# Reading a minibinder interface on an Excalibur domain protein

The binder covers a surface made mostly of loops on the Excalibur calcium-binding domain-containing protein from Deinococcus. Exposed backbone and small nonpolar patches lie among positively charged side chains. All structures and binding effects described here come from computer prediction, not experiment.

Target sequence: MRKTLFALSTLFLLPSALALPGETRAVARLHAKPDAGSAVLLTLKADTPLDIRTCTAGLKGWCQVTAQKKTGYVPRSQVYGKGNCAELIAVGLRDLQPGEASYNKSRDRDGDGKGCDKVP

Starting binder sequence: SEYYELIRRFVRELYSEMPEDRKEVFREESEEILEDFEGAESVSEDDYRMLAAFFNNVIENFFGDDRRLERRLKRALSRFLEEFRRAMQ

Backbone model:
């Protein structure tokens, strides 16, 4: 008798957030921790592709990103997220201020200085 | 501190060029940046890069519709950053 073994597909319970495509817009440093005093893993040139996993709130926040096969942290203001506001909000790129790389006028339709403050 | 005063001077220069309906947004954001430098004795490379990116983004986002003004203000930013870097040394 042949024993049929079902392959056990174990889905790890990972965070369901999808990585958001993005890029640097200037030279940026990829840190080991969300802290400017932490080790620098890489120095990223302008226009380096990023996979953005999550960002903390505010102008002084940090984004966890993967760049050049390394995962680390970049100051949020130096990260440009590609996508619509719903996609940016899903990774925490909301309430964008004009001093942030992710801010633009199309993301701040009411002109109140907060880009992606509401899902359309 | 010398850092705080340099930043505050450049903030005032940008503020003077702002359309009236954008001044409050910029004032609030620039005050948030200035808080980190009040009384600062030293400035890290990451602080410098954050500041450079901040002002570059502000100039593009507030003045991008006026190409002559935007270019003039980016030249002013370059001079500010040179002066700021010298103060860091």
């Amino acid at each position: 008798m042949r024993k049929t073994l079902f392959a056990l597909s174990t889905l790890f319970l990972l965070p369901s957030a999808l990585a958001l495509p993005g890029e640097t817009r200037a030279v940026a440093r990829l840190h080991a921790k969300p802290d400017a005093g932490s080790a620098v893993l890489l120095t990223l040139k302008a226009d380096t592709p990023l996979d953005i996993r999550t960002c903390t709130a505010g102008l002084k926040g940090w984004c966890q990103v993967t760049a050049q096969k390394k995962t680390g942290y970049v100051p949020r203001s130096q990260v440009y997220g590609k996508g619509n506001c719903a996609e940016l909000i899903a990774v925490g790129l909301r309430d964008l201020q004009p001093g942030e790389a992710s801010y633009n006028k199309s993301r701040d339709r009411d002109g109140d200085g907060k880009g992606c403050d509401k899902v359309p | 501190s010398e850092y705080y005063e340099l930043i505050r001077r450049f903030v005032r220069e940008l503020y003077s060029e702002m359309p009236e309906d954008r001044k409050e947004v910029f004032r609030e954001e620039s005050e948030e940046i200035l808080e980190d430098f009040e009384g600062a004795e030293s400035v890290s490379e990451d602080d410098y890069r954050m500041l450079a990116a901040f002002f570059n983004n502000v100039i593009e986002n507030f003045f991008g519709d006026d190409r002559r003004l935007e270019r003039r203000l980016k030249r002013a930013l370059s001079r500010f950053l040179e002066e700021f870097r010298r103060a860091m040394q």

The binder has 89 residues and meets the target mainly through its second and third helices. Each variant is compared with the parent, the best design up to that point, and swaps always refer to binder residues.

## 1. E29D and N61D

Binder E29, in helix 2, lies against target L59, Q97 and P98 and hydrogen-bonds to the G99 backbone. Binder N61, in helix 3, bonds to the target's P98 backbone and touches Y103. What happens when both become aspartate?

The calculation strongly disfavors the pair, and no reliable pose emerges. Aspartate is shorter than glutamate and lacks asparagine's hydrogen-bond donor, so either backbone bond could be at risk.

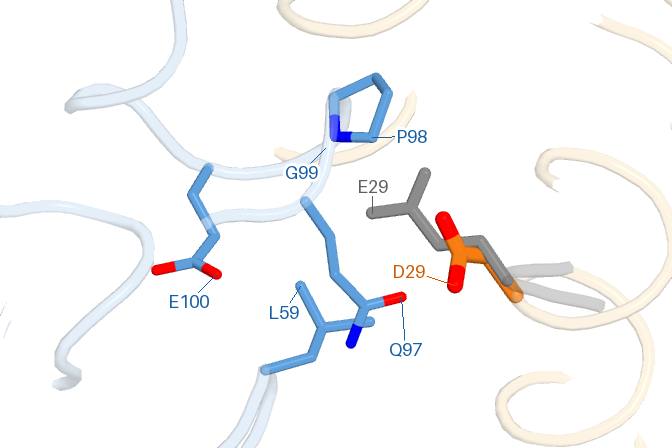
E29D is laid onto the parent's pose near target L59 and Q97 to E100, with the old side chain gray, the new one orange and target residues blue. Dashes in these pictures mark polar contacts in a single prediction; the description keeps to bonds found in a majority of the models.

## 2. D36E

Binder D36, in helix 2, forms a salt bridge with target K60. How does a longer acid fare?

It is expected to hurt. E36 keeps the salt bridge, but binder R22 and E32 lose their backbone-mediated hydrogen bonds to target G111 and K60, respectively. The extra length may shift the helix enough to disturb them.

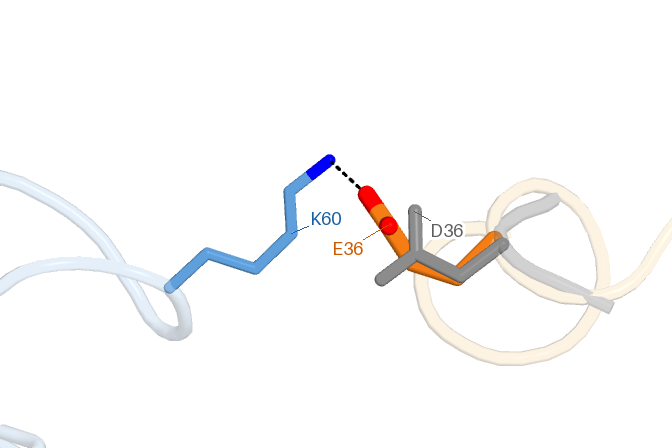
D36E is shown beside target K60.

## 3. E29K and D46E

Binder E29 bonds to the target's G99 backbone. Binder D46, in helix 3, forms a salt bridge with target R29, hydrogen-bonds to H31 and touches A36. What comes of reversing the first charge and lengthening the second acid?

The combination is predicted to be very damaging, leaving the binder's placement uncertain. Lysine cannot accept a hydrogen bond as glutamate does, which may matter, though D46E could also contribute.

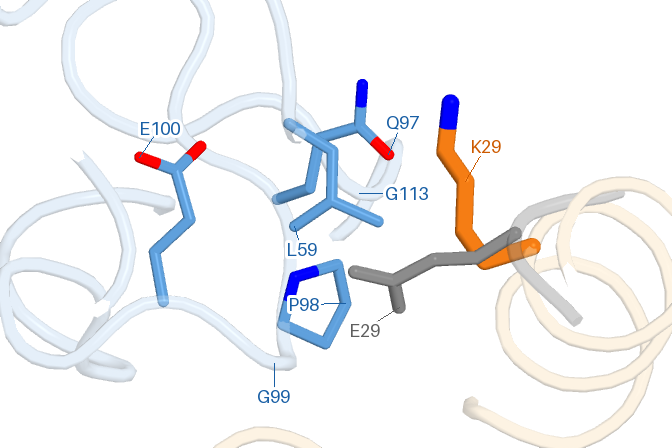
E29K appears with target L59, Q97 to E100 and G113.

## 4. A53V and N61I

In helix 3, binder A53 only grazes target Q78 and G99, while N61 bonds to the P98 backbone and touches Y103. Do branched nonpolar residues suit these sites?

Together they are heavily disfavored by the calculation, which finds no dependable complex. Isoleucine's side chain cannot hydrogen-bond, and valine might crowd the target, but the two effects cannot be separated.

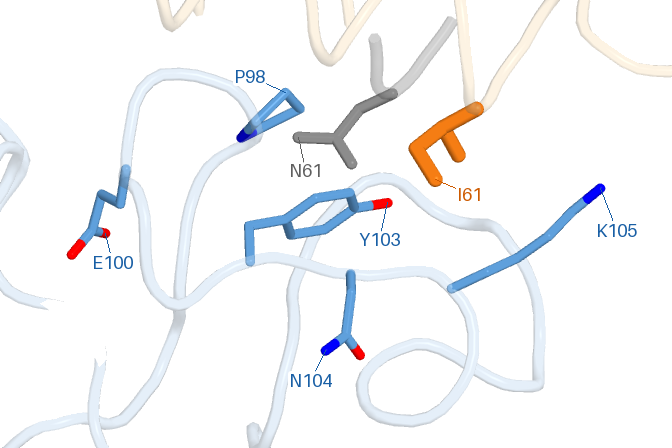
N61I is drawn among target P98, E100 and Y103 to K105.

## 5. E29K and V58I

Binder E29 rests against target L59, Q97 and P98 and bonds to G99. Binder V58, in helix 3, only skims P98 and G99. What is the effect of lysine at the first site and isoleucine at the second?

These swaps are expected to hurt badly, and the pose is unresolved. E29K is shared with variant 3, making it the likelier cause, although neither variant isolates it.

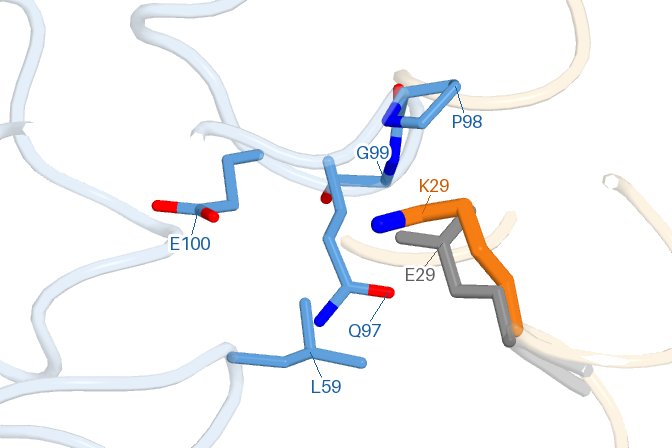
E29K is overlaid on the parent's pose beside target L59 and Q97 to E100.

## 6. M50Y

Binder M50, in helix 3, makes only faint contact with target S77 and Q78. What does tyrosine do here?

The swap is predicted to be advantageous, and M50Y enters the parent. Y50 lies against target P75 and hydrogen-bonds to the L59 backbone. Its rigid ring and polar tip probably engage surface that the flexible methionine leaves unused.

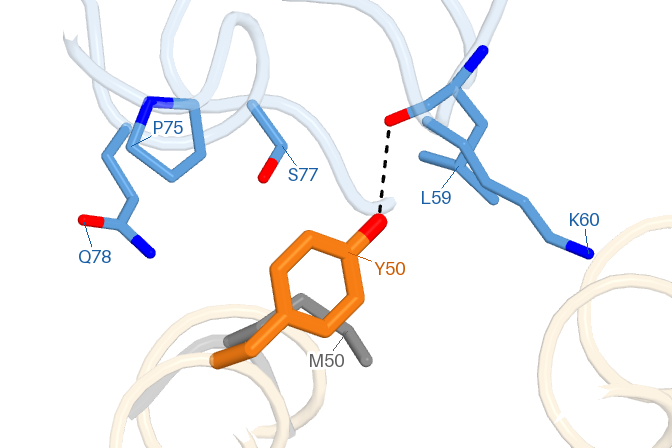
M50Y is shown with target L59, K60, P75, S77 and Q78.

## 7. E29L and E45Q

Binder E29 combines contact with target L59, Q97 and P98 with a bond to G99. Binder E45, in helix 3, rests against target R29. How does the design respond when both lose their charge?

The predicted damage is large, with no trustworthy pose. Leucine offers nonpolar surface but no hydrogen-bond acceptor, and glutamine may weaken the attraction to the target's arginine. Either could be responsible.

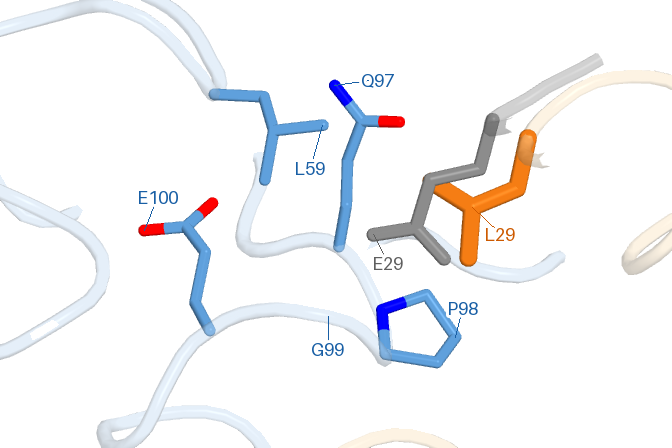
E29L appears beside target L59 and Q97 to E100.

## 8. V58R

Binder V58 sits at the very edge of contact with target P98 and G99. What happens with arginine in its place?

This swap alone is expected to hurt severely, and the model cannot place the binder with confidence. A long, charged side chain probably fits poorly so near the target loop, or disturbs the packing of the binder's own helices.

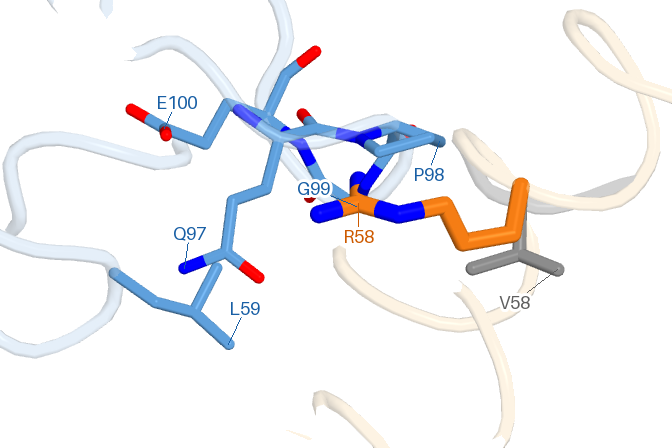
V58R is laid onto the parent's pose near target L59 and Q97 to E100.

## 9. I33V and F54V

Binder I33, in helix 2, touches target L59. Binder F54, in helix 3, touches both L59 and G99. What follows when both shrink to valine?

The calculation favors the pair, and both swaps carry forward. V33 only brushes target L59, while V54 keeps contact with G99. Binder Y50 now rests against L59 and gives up its hydrogen bond to that residue's backbone. The smaller side chains may let the tyrosine settle against the leucine, though neither can be credited alone.

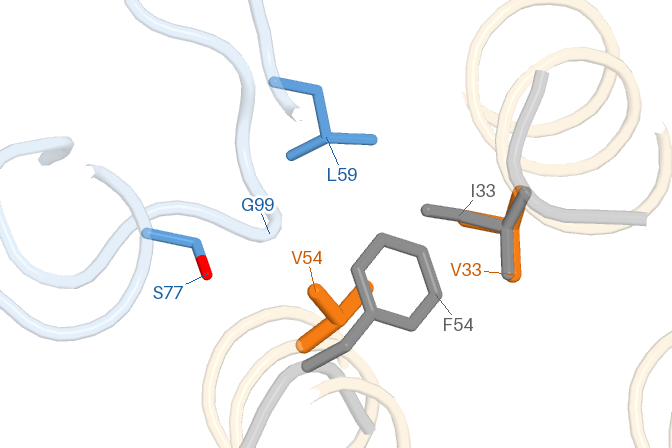
F54V and I33V are drawn with target L59, S77 and G99.

## 10. V25H and E45A

Binder V25, in helix 2, nestles against target P98 and G113, and binder E45 lies alongside target R29. How do histidine and alanine fare at these respective sites?

They are predicted to be highly damaging, and no convincing pose results. Histidine's polar ring may fit poorly where valine sits, while alanine removes an acid from beside the arginine. Their shares of the loss are unknown.

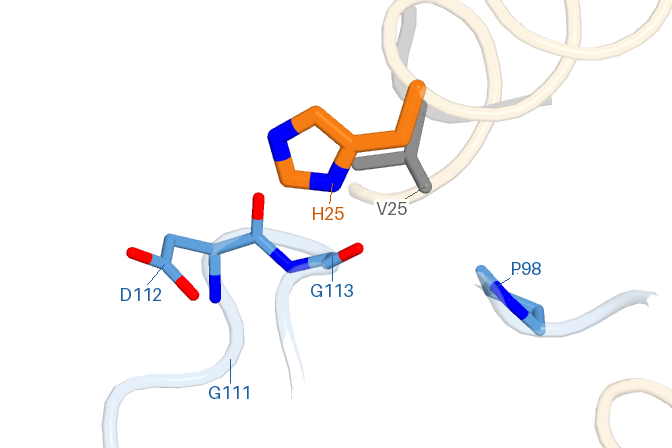
V25H is shown near target P98 and G111 to G113.

## 11. V25S and D46V

Binder V25 supplies nonpolar contact to target P98 and G113, whereas binder D46 makes polar bonds to target R29 and H31. What if the first turns polar and the second nonpolar?

The calculation comes down hard against this variant and yields no settled complex. Both swaps plausibly matter, since serine offers proline little nonpolar surface and valine can form neither of aspartate's bonds.

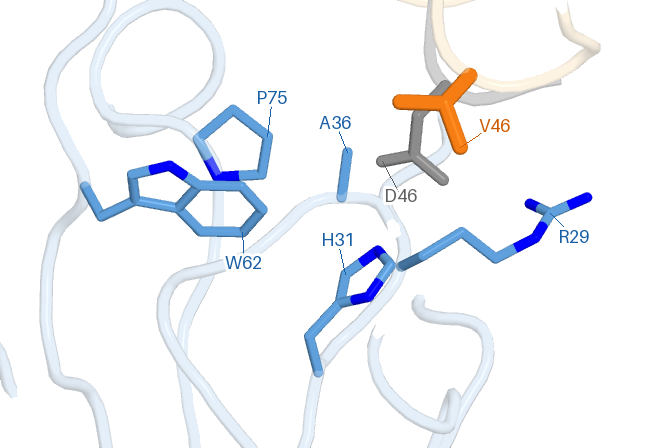
D46V appears among target R29, H31, A36, W62 and P75.

## 12. D36A and D46M

Binder D36 pairs with target K60, and binder D46 with target R29 and H31. What is the result of making both acids nonpolar?

The change is expected to hurt greatly. The new alanine scarcely reaches K60. M46 touches target H31, A36, W62 and P75, but the aspartate's bonds are gone. Binder A53 and N57 gain contact with target Q78 and S77, respectively, while E45 loses target R29 and V54 loses G99. The added contact apparently cannot make up for the missing salt bridges and hydrogen bond.

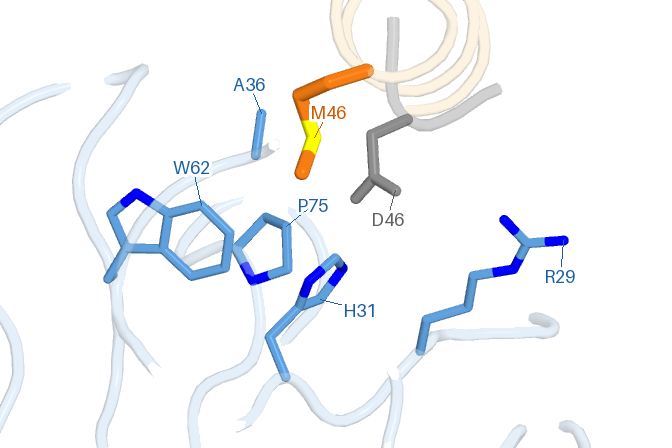
D46M is drawn with target R29, H31, A36, W62 and P75.

## 13. E29N

Binder E29 spans target L59, Q97 and P98 to bond with the G99 backbone. How does a shorter, neutral amide perform?

It is strongly disfavored by the calculation. N29 hardly reaches any of these residues, the hydrogen bond disappears, and binder V54 also loses contact with G99. Polarity without glutamate's reach and charge seems insufficient.

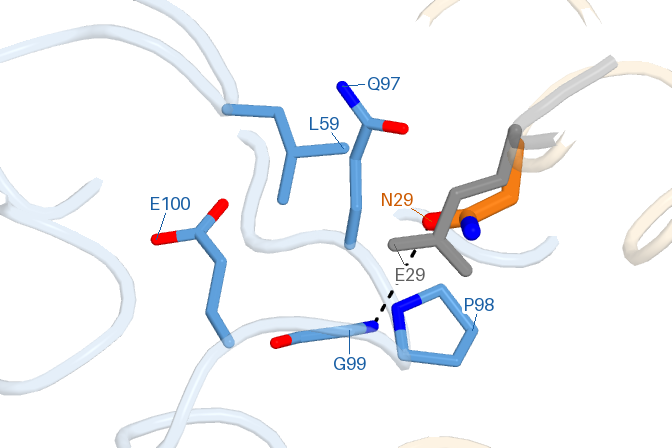
E29N is shown beside target L59 and Q97 to E100.

## 14. E29V

The parent's E29 touches target L59, Q97 and P98 and bonds to G99. What does a small nonpolar residue do there?

Valine is predicted to be damaging, though less so than asparagine. V29 retains only the P98 contact. Binder V54 loses target G99, while N57 gains a bond to the S77 backbone. Nonpolar contact with the proline may partly offset the loss of glutamate's hydrogen bond.

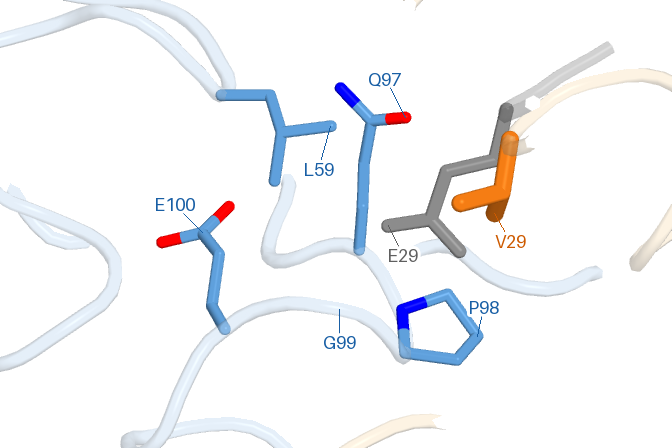
E29V appears with target L59 and Q97 to E100.

## 15. V25I and N56R

Binder V25 touches target P98 and G113, while N56, in helix 3, has no consistent partner on the target. How do isoleucine and arginine, respectively, affect the design?

The pair is expected to help and joins the parent. I25 keeps valine's contacts and adds target D112, whereas R56 still makes no lasting contact. Binder N57 gains a bond to the target's S77 backbone, and E29 loses touch with Q97. A fuller fit at position 25 is a plausible explanation, but an indirect effect of R56 remains possible.

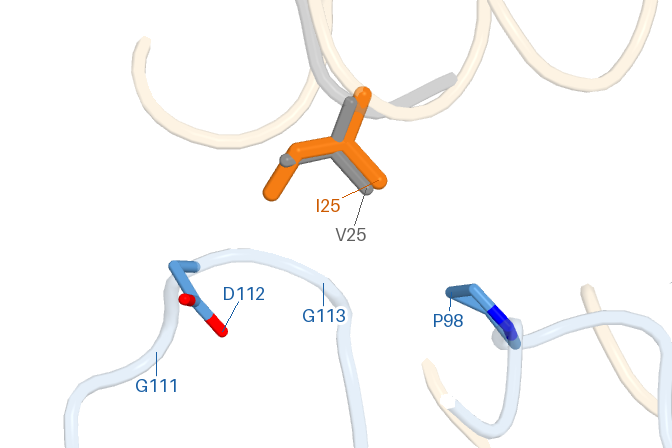
V25I is drawn against target P98 and G111 to G113.

## 16. D46Q and A53F

Binder D46 bonds to target R29 and H31, and binder A53 lies just within reach of Q78 and G99. What do glutamine and phenylalanine bring to these sites?

Heavy damage is predicted, with no credible pose. Glutamine cannot form the salt bridge, and phenylalanine may be too bulky for the gap, so the cause is ambiguous.

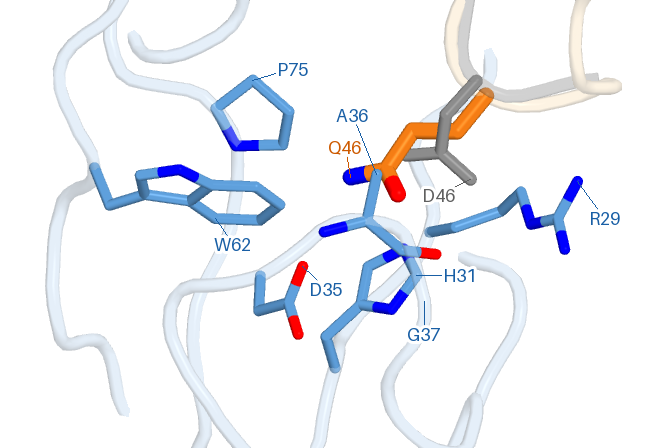
D46Q is overlaid on the parent's pose among target R29, H31, D35 to G37, W62 and P75.

## What this target asks of a binder

The best design is variant 15, carrying V25I, I33V, M50Y, F54V and N56R. The calculation favors it over the start by a wide margin and places it on the target with confidence.

Final binder sequence: SEYYELIRRFVRELYSEMPEDRKEIFREESEEVLEDFEGAESVSEDDYRYLAAVFRNVIENFFGDDRRLERRLKRALSRFLEEFRRAMQ

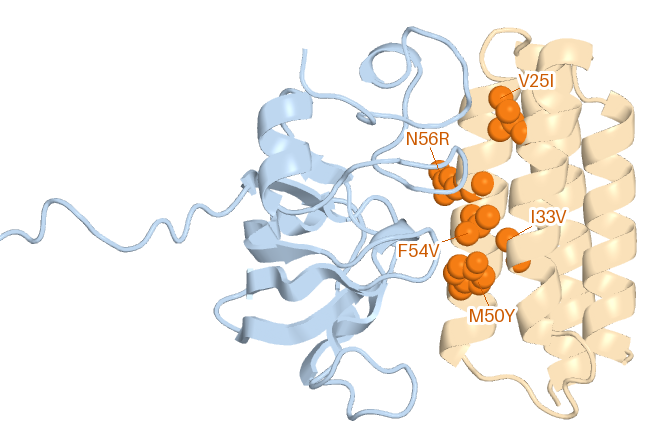
The whole final complex shows the target in pale blue, the binder in pale orange and side chains that differ from the start as orange spheres.

Along the target's P98 and G99 loop, the predictions favor keeping binder E29, with its long reach and backbone hydrogen bond. Every variant replacing it fares worse, including those with no other swap. Binder N57 and N61 also bond to this loop's backbone, and F62 rests against P98, although N57 and F62 are never varied and N61 changes only in pairs.

Opposite the target's positive charges, the predictions favor short acids: binder D36 at K60, and D46 at target R29 and H31. Even glutamate is disfavored at 36, while the evidence for D46 and its neighbor E45 comes only from paired swaps. Binder D65, also unvaried, forms a salt bridge with target K105.

For nonpolar contact, the predictions favor tyrosine at binder position 50, accompanied by valines at 33 and 54 around target L59 and G99. Isoleucine at 25, introduced together with R56, suits the patch at target P98 and G113. The predictions argue against arginine at binder position 58, against trading the salt bridges for nonpolar contact and, more tentatively, against polar residues at 25 or added bulk at 53.